Student: The target is a FAS1-like dehydratase domain-containing protein from Actinomycetota, possibly just one domain of it: MNVIERWRSLVGERSQPVVNLVERGAVRKFAEAIGDPNPLYVDEEAAKKSRYAGLIAPPTFPRTFEYGRIEDMYWPDSGMIHGEHRVSYEHGPLKVGDEIHCYTEFKSYDEKESRGGLLGFIVLERFGEGSGGERLFTMSDTAIVTPTLRKTLGT

The starting minibinder is: RLEIVEKNGRGLRVRQFDEDDKEIFRYETTAPADKIAVYDGRPFYVYRIMYLGRPVSLAFPKN

A model of the two together, with the target as the first chain:
Amino acid sequence: MNVIERWRSLVGERSQPVVNLVERGAVRKFAEAIGDPNPLYVDEEAAKKSRYAGLIAPPTFPRTFEYGRIEDMYWPDSGMIHGEHRVSYEHGPLKVGDEIHCYTEFKSYDEKESRGGLLGFIVLERFGEGSGGERLFTMSDTAIVTPTLRKTLGT
Amino acid sequence: RLEIVEKNGRGLRVRQFDEDDKEIFRYETTAPADKIAVYDGRPFYVYRIMYLGRPVSLAFPKN
């Protein structure tokens, strides 16, 4: 099976879970690094008075988490163009103290004609679930496979 | 429900919806990220936006 055929067979496959804890110290450090010392991230007394009743993490904090790997997923060293990064939350922010079960999923592989040949589009999802299995956040990243790389990988 | 789409350092869209899926907030820019921050040895594009009258920073991996 060539790499393109392998990618198509991986659609819907998920990694093993990795458990991440939303740690107070890590949240503070991340908030400071990105220049957002929001009281909700760093001031316990202010956060307890908020509608969240405690410290929360910045919306992009899950980018710091560990995620599992999908077995047998080839990822090229070059020839990929990074597209959009998406983050969505269904039920509000992550809270300090949350234990989150995180996965990588190979979401899709699609091809589209372009003037330079056939482009490939990979979407990977990285997401986290709470203890009850509820989806807390979903991140997706798009990578574009150049026509030259796609042709090489499809042989 | 909150949705953020970052355009690899070249723009950002933030949308927020209430429980009835009505859009209650929208911000969109094609401007470059405001700075690059480093966390745990990894670079991030950082956007500084106004959200409900309050400055907020949003950081995405630089790749």

Tutor: All the structures and changes in binding here are predicted, not measured.

Student: Hypothetically, would L58R make this binder worse or better at binding the target?

Tutor: Worse, in the prediction. On the binder's sixth strand, arginine keeps leucine's contact with target Pro59 and adds a salt bridge to target Asp36. But hydrogen bonds to target His85 and Asn38 disappear, which may outweigh the new charge pair.

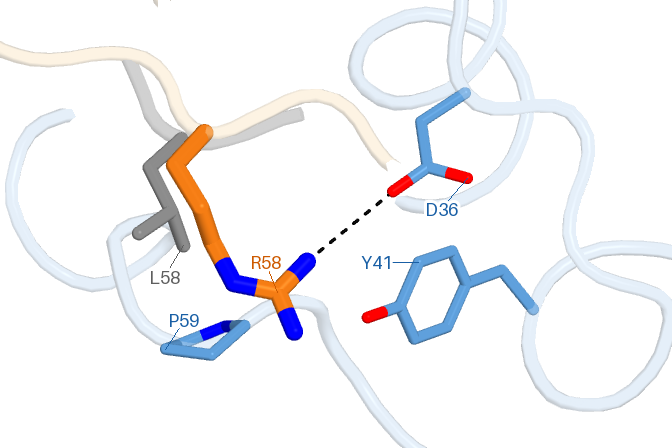
L58R near target Asp36, Tyr41 and Pro59, with the old side chain gray, the new one orange and target residues blue. These views use one predicted model apiece and draw its polar contacts as dashes; a bond that most other predictions lack is treated as absent in the text.

Student: Does R13G weaken or strengthen association with the target?

Tutor: It is predicted to do neither. Glycine removes a second-strand positive charge near target Arg86 and makes no steady contact, so that repulsion apparently costs little.

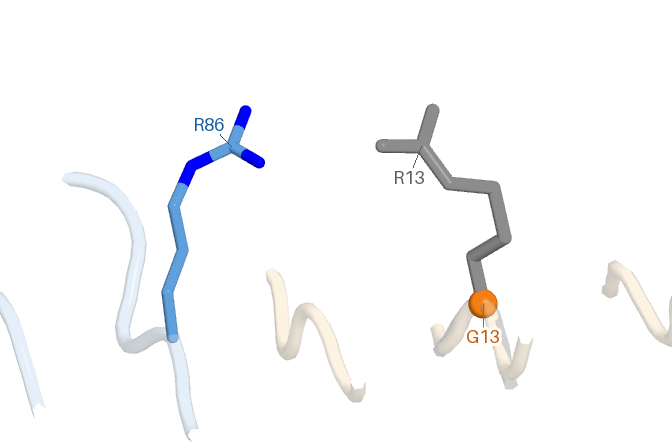
R13G beside target Arg86.

Student: Would the V38E mutant be preferred over the current lead?

Tutor: No; neither is expected to bind better. Valine and glutamate alike only graze target Ala33 from the fourth strand, probably leaving the charge little to act on.

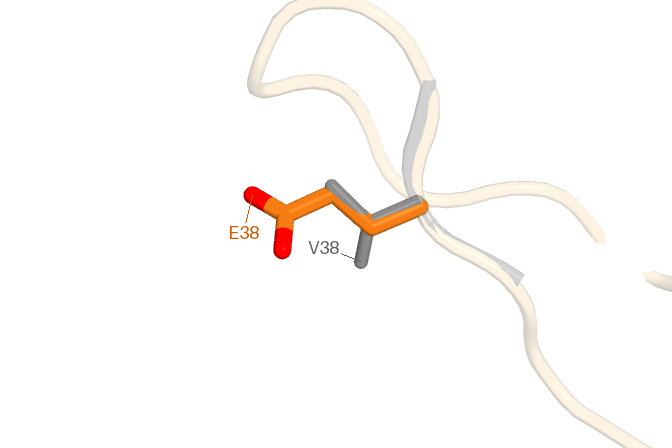
V38E, with no target residue close enough to draw.

Student: Would N63Q make binding worse or better?

Tutor: Neither, as modelled. The longer amide at the binder's tail still touches target His82 and also reaches His85, while binder Glu6 trades a hydrogen bond to His85 for simple contact.

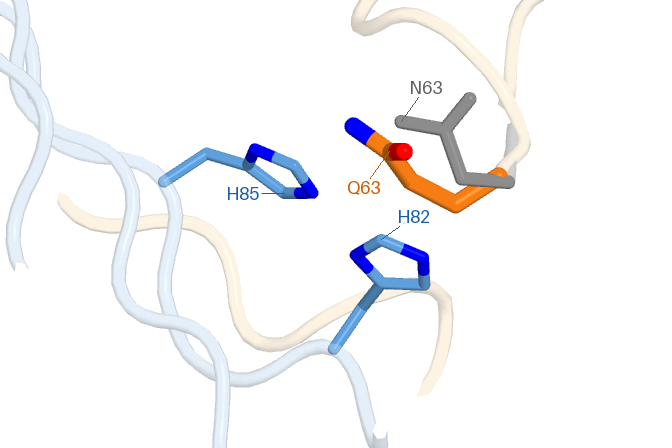
N63Q with target His82 and His85.

Student: Do E6I, R42Q and A59S together weaken or strengthen the association?

Tutor: They weaken it in the prediction, which yields no reliable bound arrangement. In the current lead, Glu6 hydrogen-bonds to target His85, Arg42 bonds to the backbone of target Arg63, and Ala59 sits against target Ile34 while its backbone bonds to Thr60. No single replacement can be blamed.

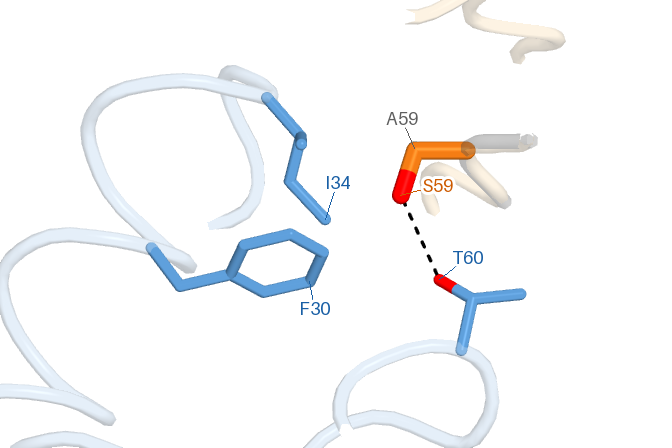
A59S with target Phe30, Ile34 and Thr60.

Student: Would R54P be preferred over the current lead?

Tutor: No, the current lead is predicted to bind better. Its sixth-strand Arg54 hydrogen-bonds to target Asn38, whereas proline makes no lasting contact. Proline also restricts the backbone, so the lost bond may not be the cause.

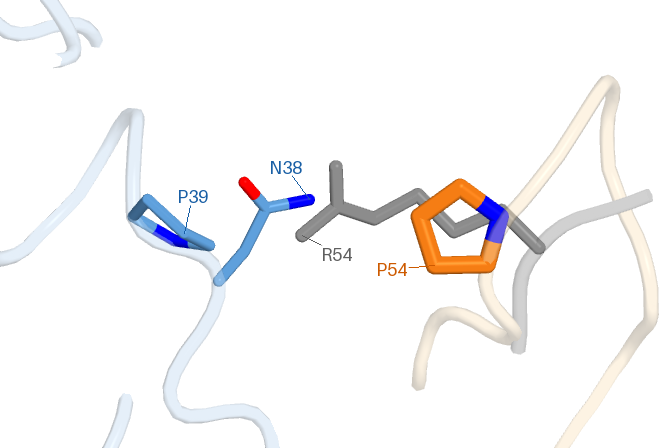
R54P near target Asn38 and Pro39.

Student: Would E6Q make the binder worse or better?

Tutor: Neither, by computation. Glutamine loses the side-chain hydrogen bond to target His85 but keeps the backbone pairing, suggesting that the backbone matters more at this first-strand position.

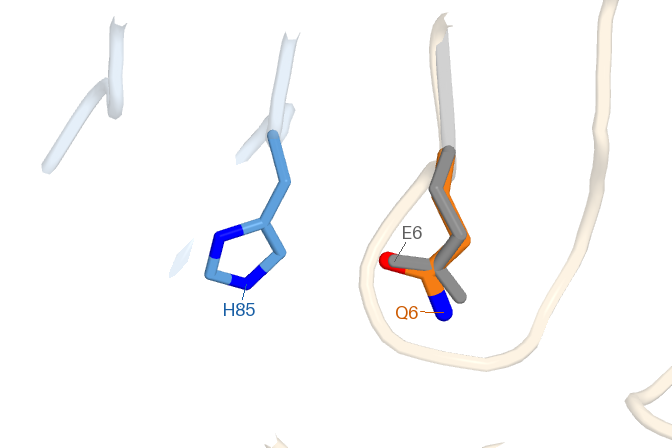
E6Q beside target His85.

Student: Does P43K weaken or strengthen the association?

Tutor: Predicted binding stays about the same. Neither residue steadily touches the target from this fifth-strand position, and small contact changes elsewhere seem to balance out.

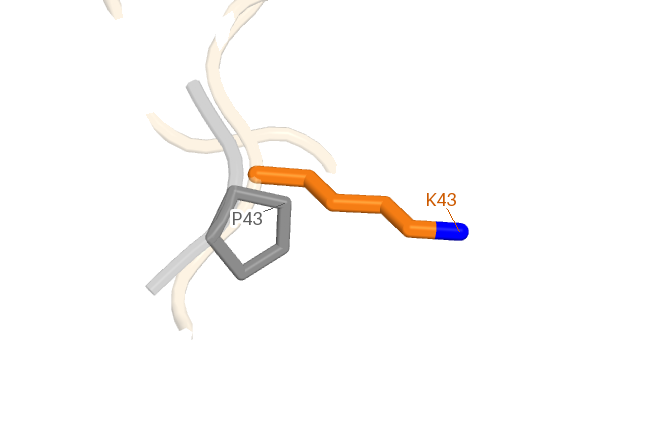
P43K, with no target residue within drawing range.

Student: Would R1M be preferred over the current lead?

Tutor: Yes, it is predicted to bind far better and becomes the current lead. At the start of the first strand, methionine lies against target Glu90, as arginine did. Binder Glu3 gains a salt bridge to target Arg86, while binder Arg54 loses its bond to Asn38. Removing a positive charge may help Glu3 pair up, but the contacts don't fully explain so large a gain.

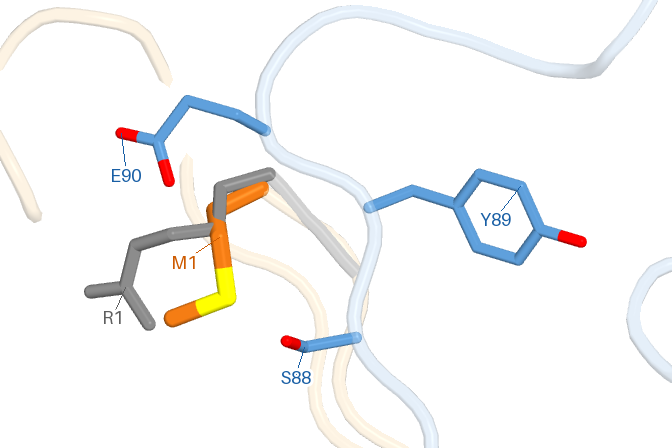
R1M with target Ser88, Tyr89 and Glu90.

Student: Would S57P make binding worse or better?

Tutor: Worse, as modelled. On the sixth strand, Ser57 hydrogen-bonds to the backbone of target Ile34 and uses its own backbone to bond to target Asp36. Proline touches both but makes neither bond, probably because it lacks a hydroxyl and a backbone NH.

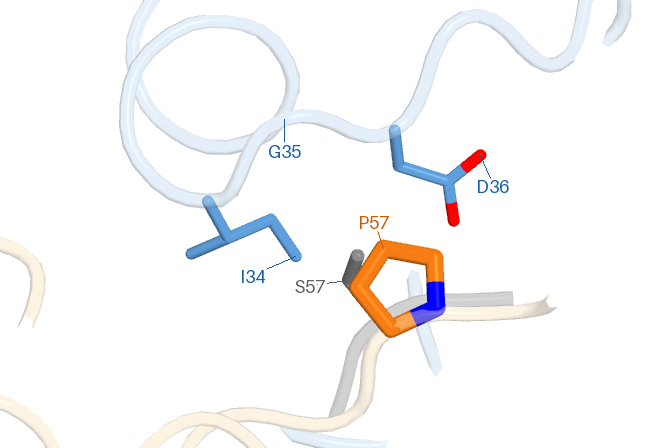
S57P with target Ile34, Gly35 and Asp36.

Student: Does K35F weaken or strengthen the association?

Tutor: It strengthens the predicted association, so this mutant becomes the current lead. On the fourth strand, lysine brushes target Ile34 and Gly35, and phenylalanine brushes Ala33 and Ile34. Binder Ile4 also gains contact with target Pro59. A nonpolar ring may suit this greasy patch, though the direct contact is light.

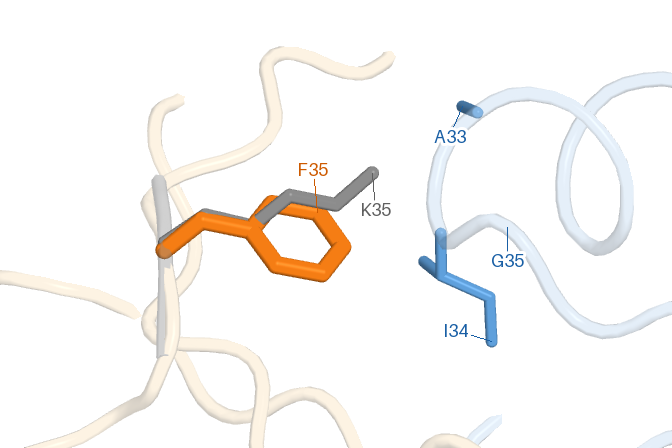
K35F near target Ala33, Ile34 and Gly35.

Student: Would a mutant combining E6D, Y39F and Y51K be preferred over the current lead?

Tutor: Yes, it is expected to bind better, and all three carry forward. Asp6 keeps the backbone pairing with target His85 and adds a side-chain hydrogen bond that Glu6 lacked in the preceding lead. Phe39, on the fourth strand, stays against target Lys29, Phe30 and Thr64 but lets go of Ala33. Position 51 has no steady contact either way. Elsewhere, binder Pro55 meets target Pro37 and binder Phe60 meets target Arg63. The gain can't be assigned to one replacement.

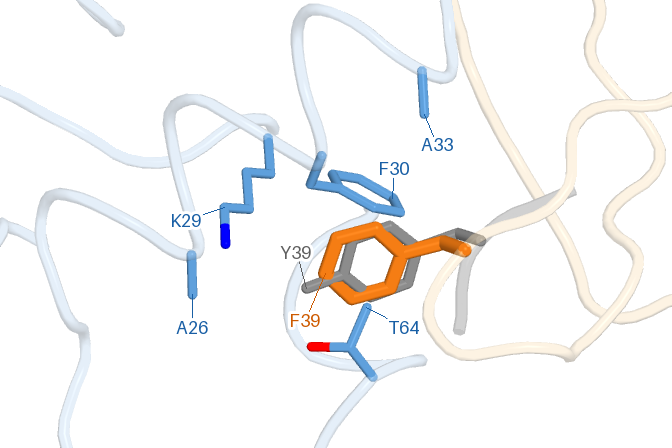
Y39F with target Ala26, Lys29, Phe30, Ala33 and Thr64.

Student: Would F39R make the binder worse or better?

Tutor: Worse, in the prediction. Arginine still reaches target Phe30 and Thr64 but loses Lys29, and binder Phe35 slips off target Ile34. A ring plausibly fits here better than a positive charge near that lysine.

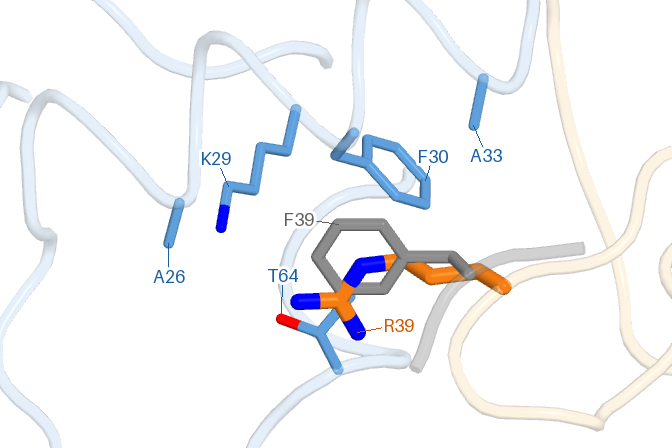
F39R with target Ala26, Lys29, Phe30, Ala33 and Thr64.

Student: Does V56N weaken or strengthen the association?

Tutor: It greatly weakens the predicted association. Val56 only skims target Asp36, and asparagine has no steady contact. Yet the binder shifts position, losing Asp6's side-chain bond to target His85 and Pro55's contact with target Pro37. Valine favors strands, so it may help hold the sixth strand in shape.

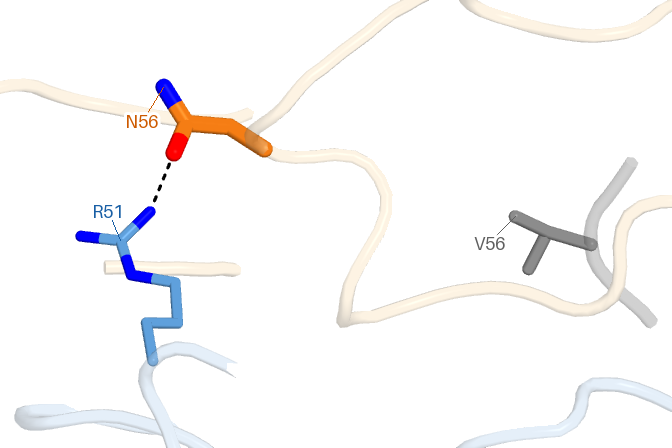
V56N with target Arg51, the old binder overlaid on the new pose.

Student: Would P61I be preferred over the current lead?

Tutor: No, the current lead has better predicted binding. Isoleucine touches target Arg63 as proline does, but neighboring binder Phe60 loses that contact, and a new salt bridge from binder Lys7 to target Glu84 doesn't compensate. Proline's rigidity may position the end of the sixth strand.

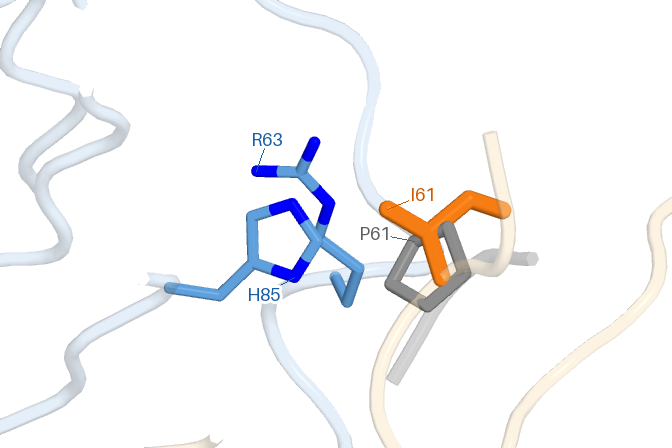
P61I with target Arg63 and His85.

Student: Would M1R, K7T and F39Y together make binding worse or better?

Tutor: Far worse, as computed. Arg1 still touches target Glu90, Thr7 grazes target Glu84 as lysine did, and Tyr39 regains target Ala33. Binder Glu3 loses close contact with target Arg86, and binder Pro55 with target Pro37. Undoing R1M is a plausible cause given its earlier effect, but this mutant doesn't isolate it.

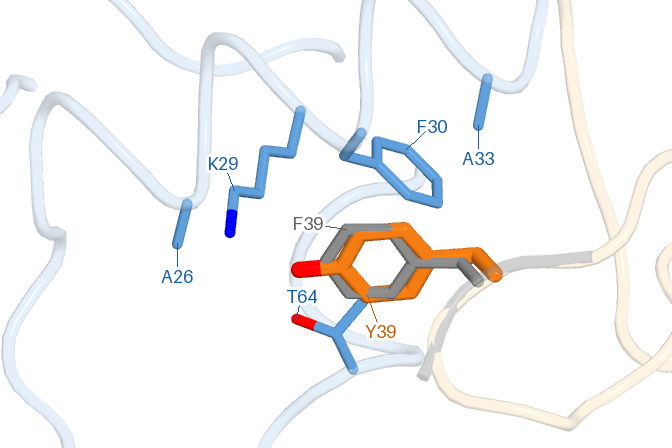
F39Y with target Ala26, Lys29, Phe30, Ala33 and Thr64.

Student: Which design is best overall?

Tutor: The one with R1M, E6D, K35F, Y39F and Y51K, which has a confidently modelled interface and far better predicted binding than the start: MLEIVDKNGRGLRVRQFDEDDKEIFRYETTAPADFIAVFDGRPFYVYRIMKLGRPVSLAFPKN

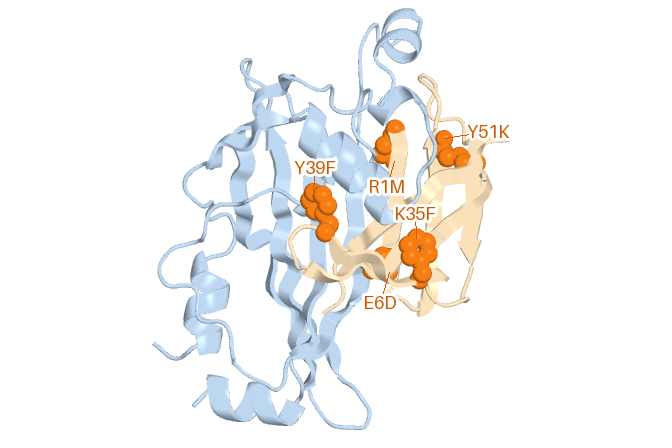
The final complex, with the target pale blue, the binder pale orange and side chains that differ from the start as orange spheres.

Student: What does this target want from a binder?

Tutor: The predictions favor a first strand whose positions 2, 4 and 6 pair backbone to backbone with target Tyr89, Val87 and His85. They prefer methionine to arginine at binder position 1, with Glu3 facing target Arg86. Position 6 accepts glutamate, glutamine or, in combination, aspartate.

They also favor nonpolar cover for target Phe30 and Ile34, including rings at binder positions 35 and 39. On the sixth strand, Ser57 supplies hydrogen bonds, Ala59 and Phe60 lie against the target around Thr60, and Val56 and Pro61 appear to maintain shape.

Binder positions 13, 38, 43 and 63 tolerate the replacements tried. The predictions argue against proline at 54 or 57, arginine at 39 or 58, asparagine at 56 and isoleucine at 61, even where a replacement brings a new salt bridge.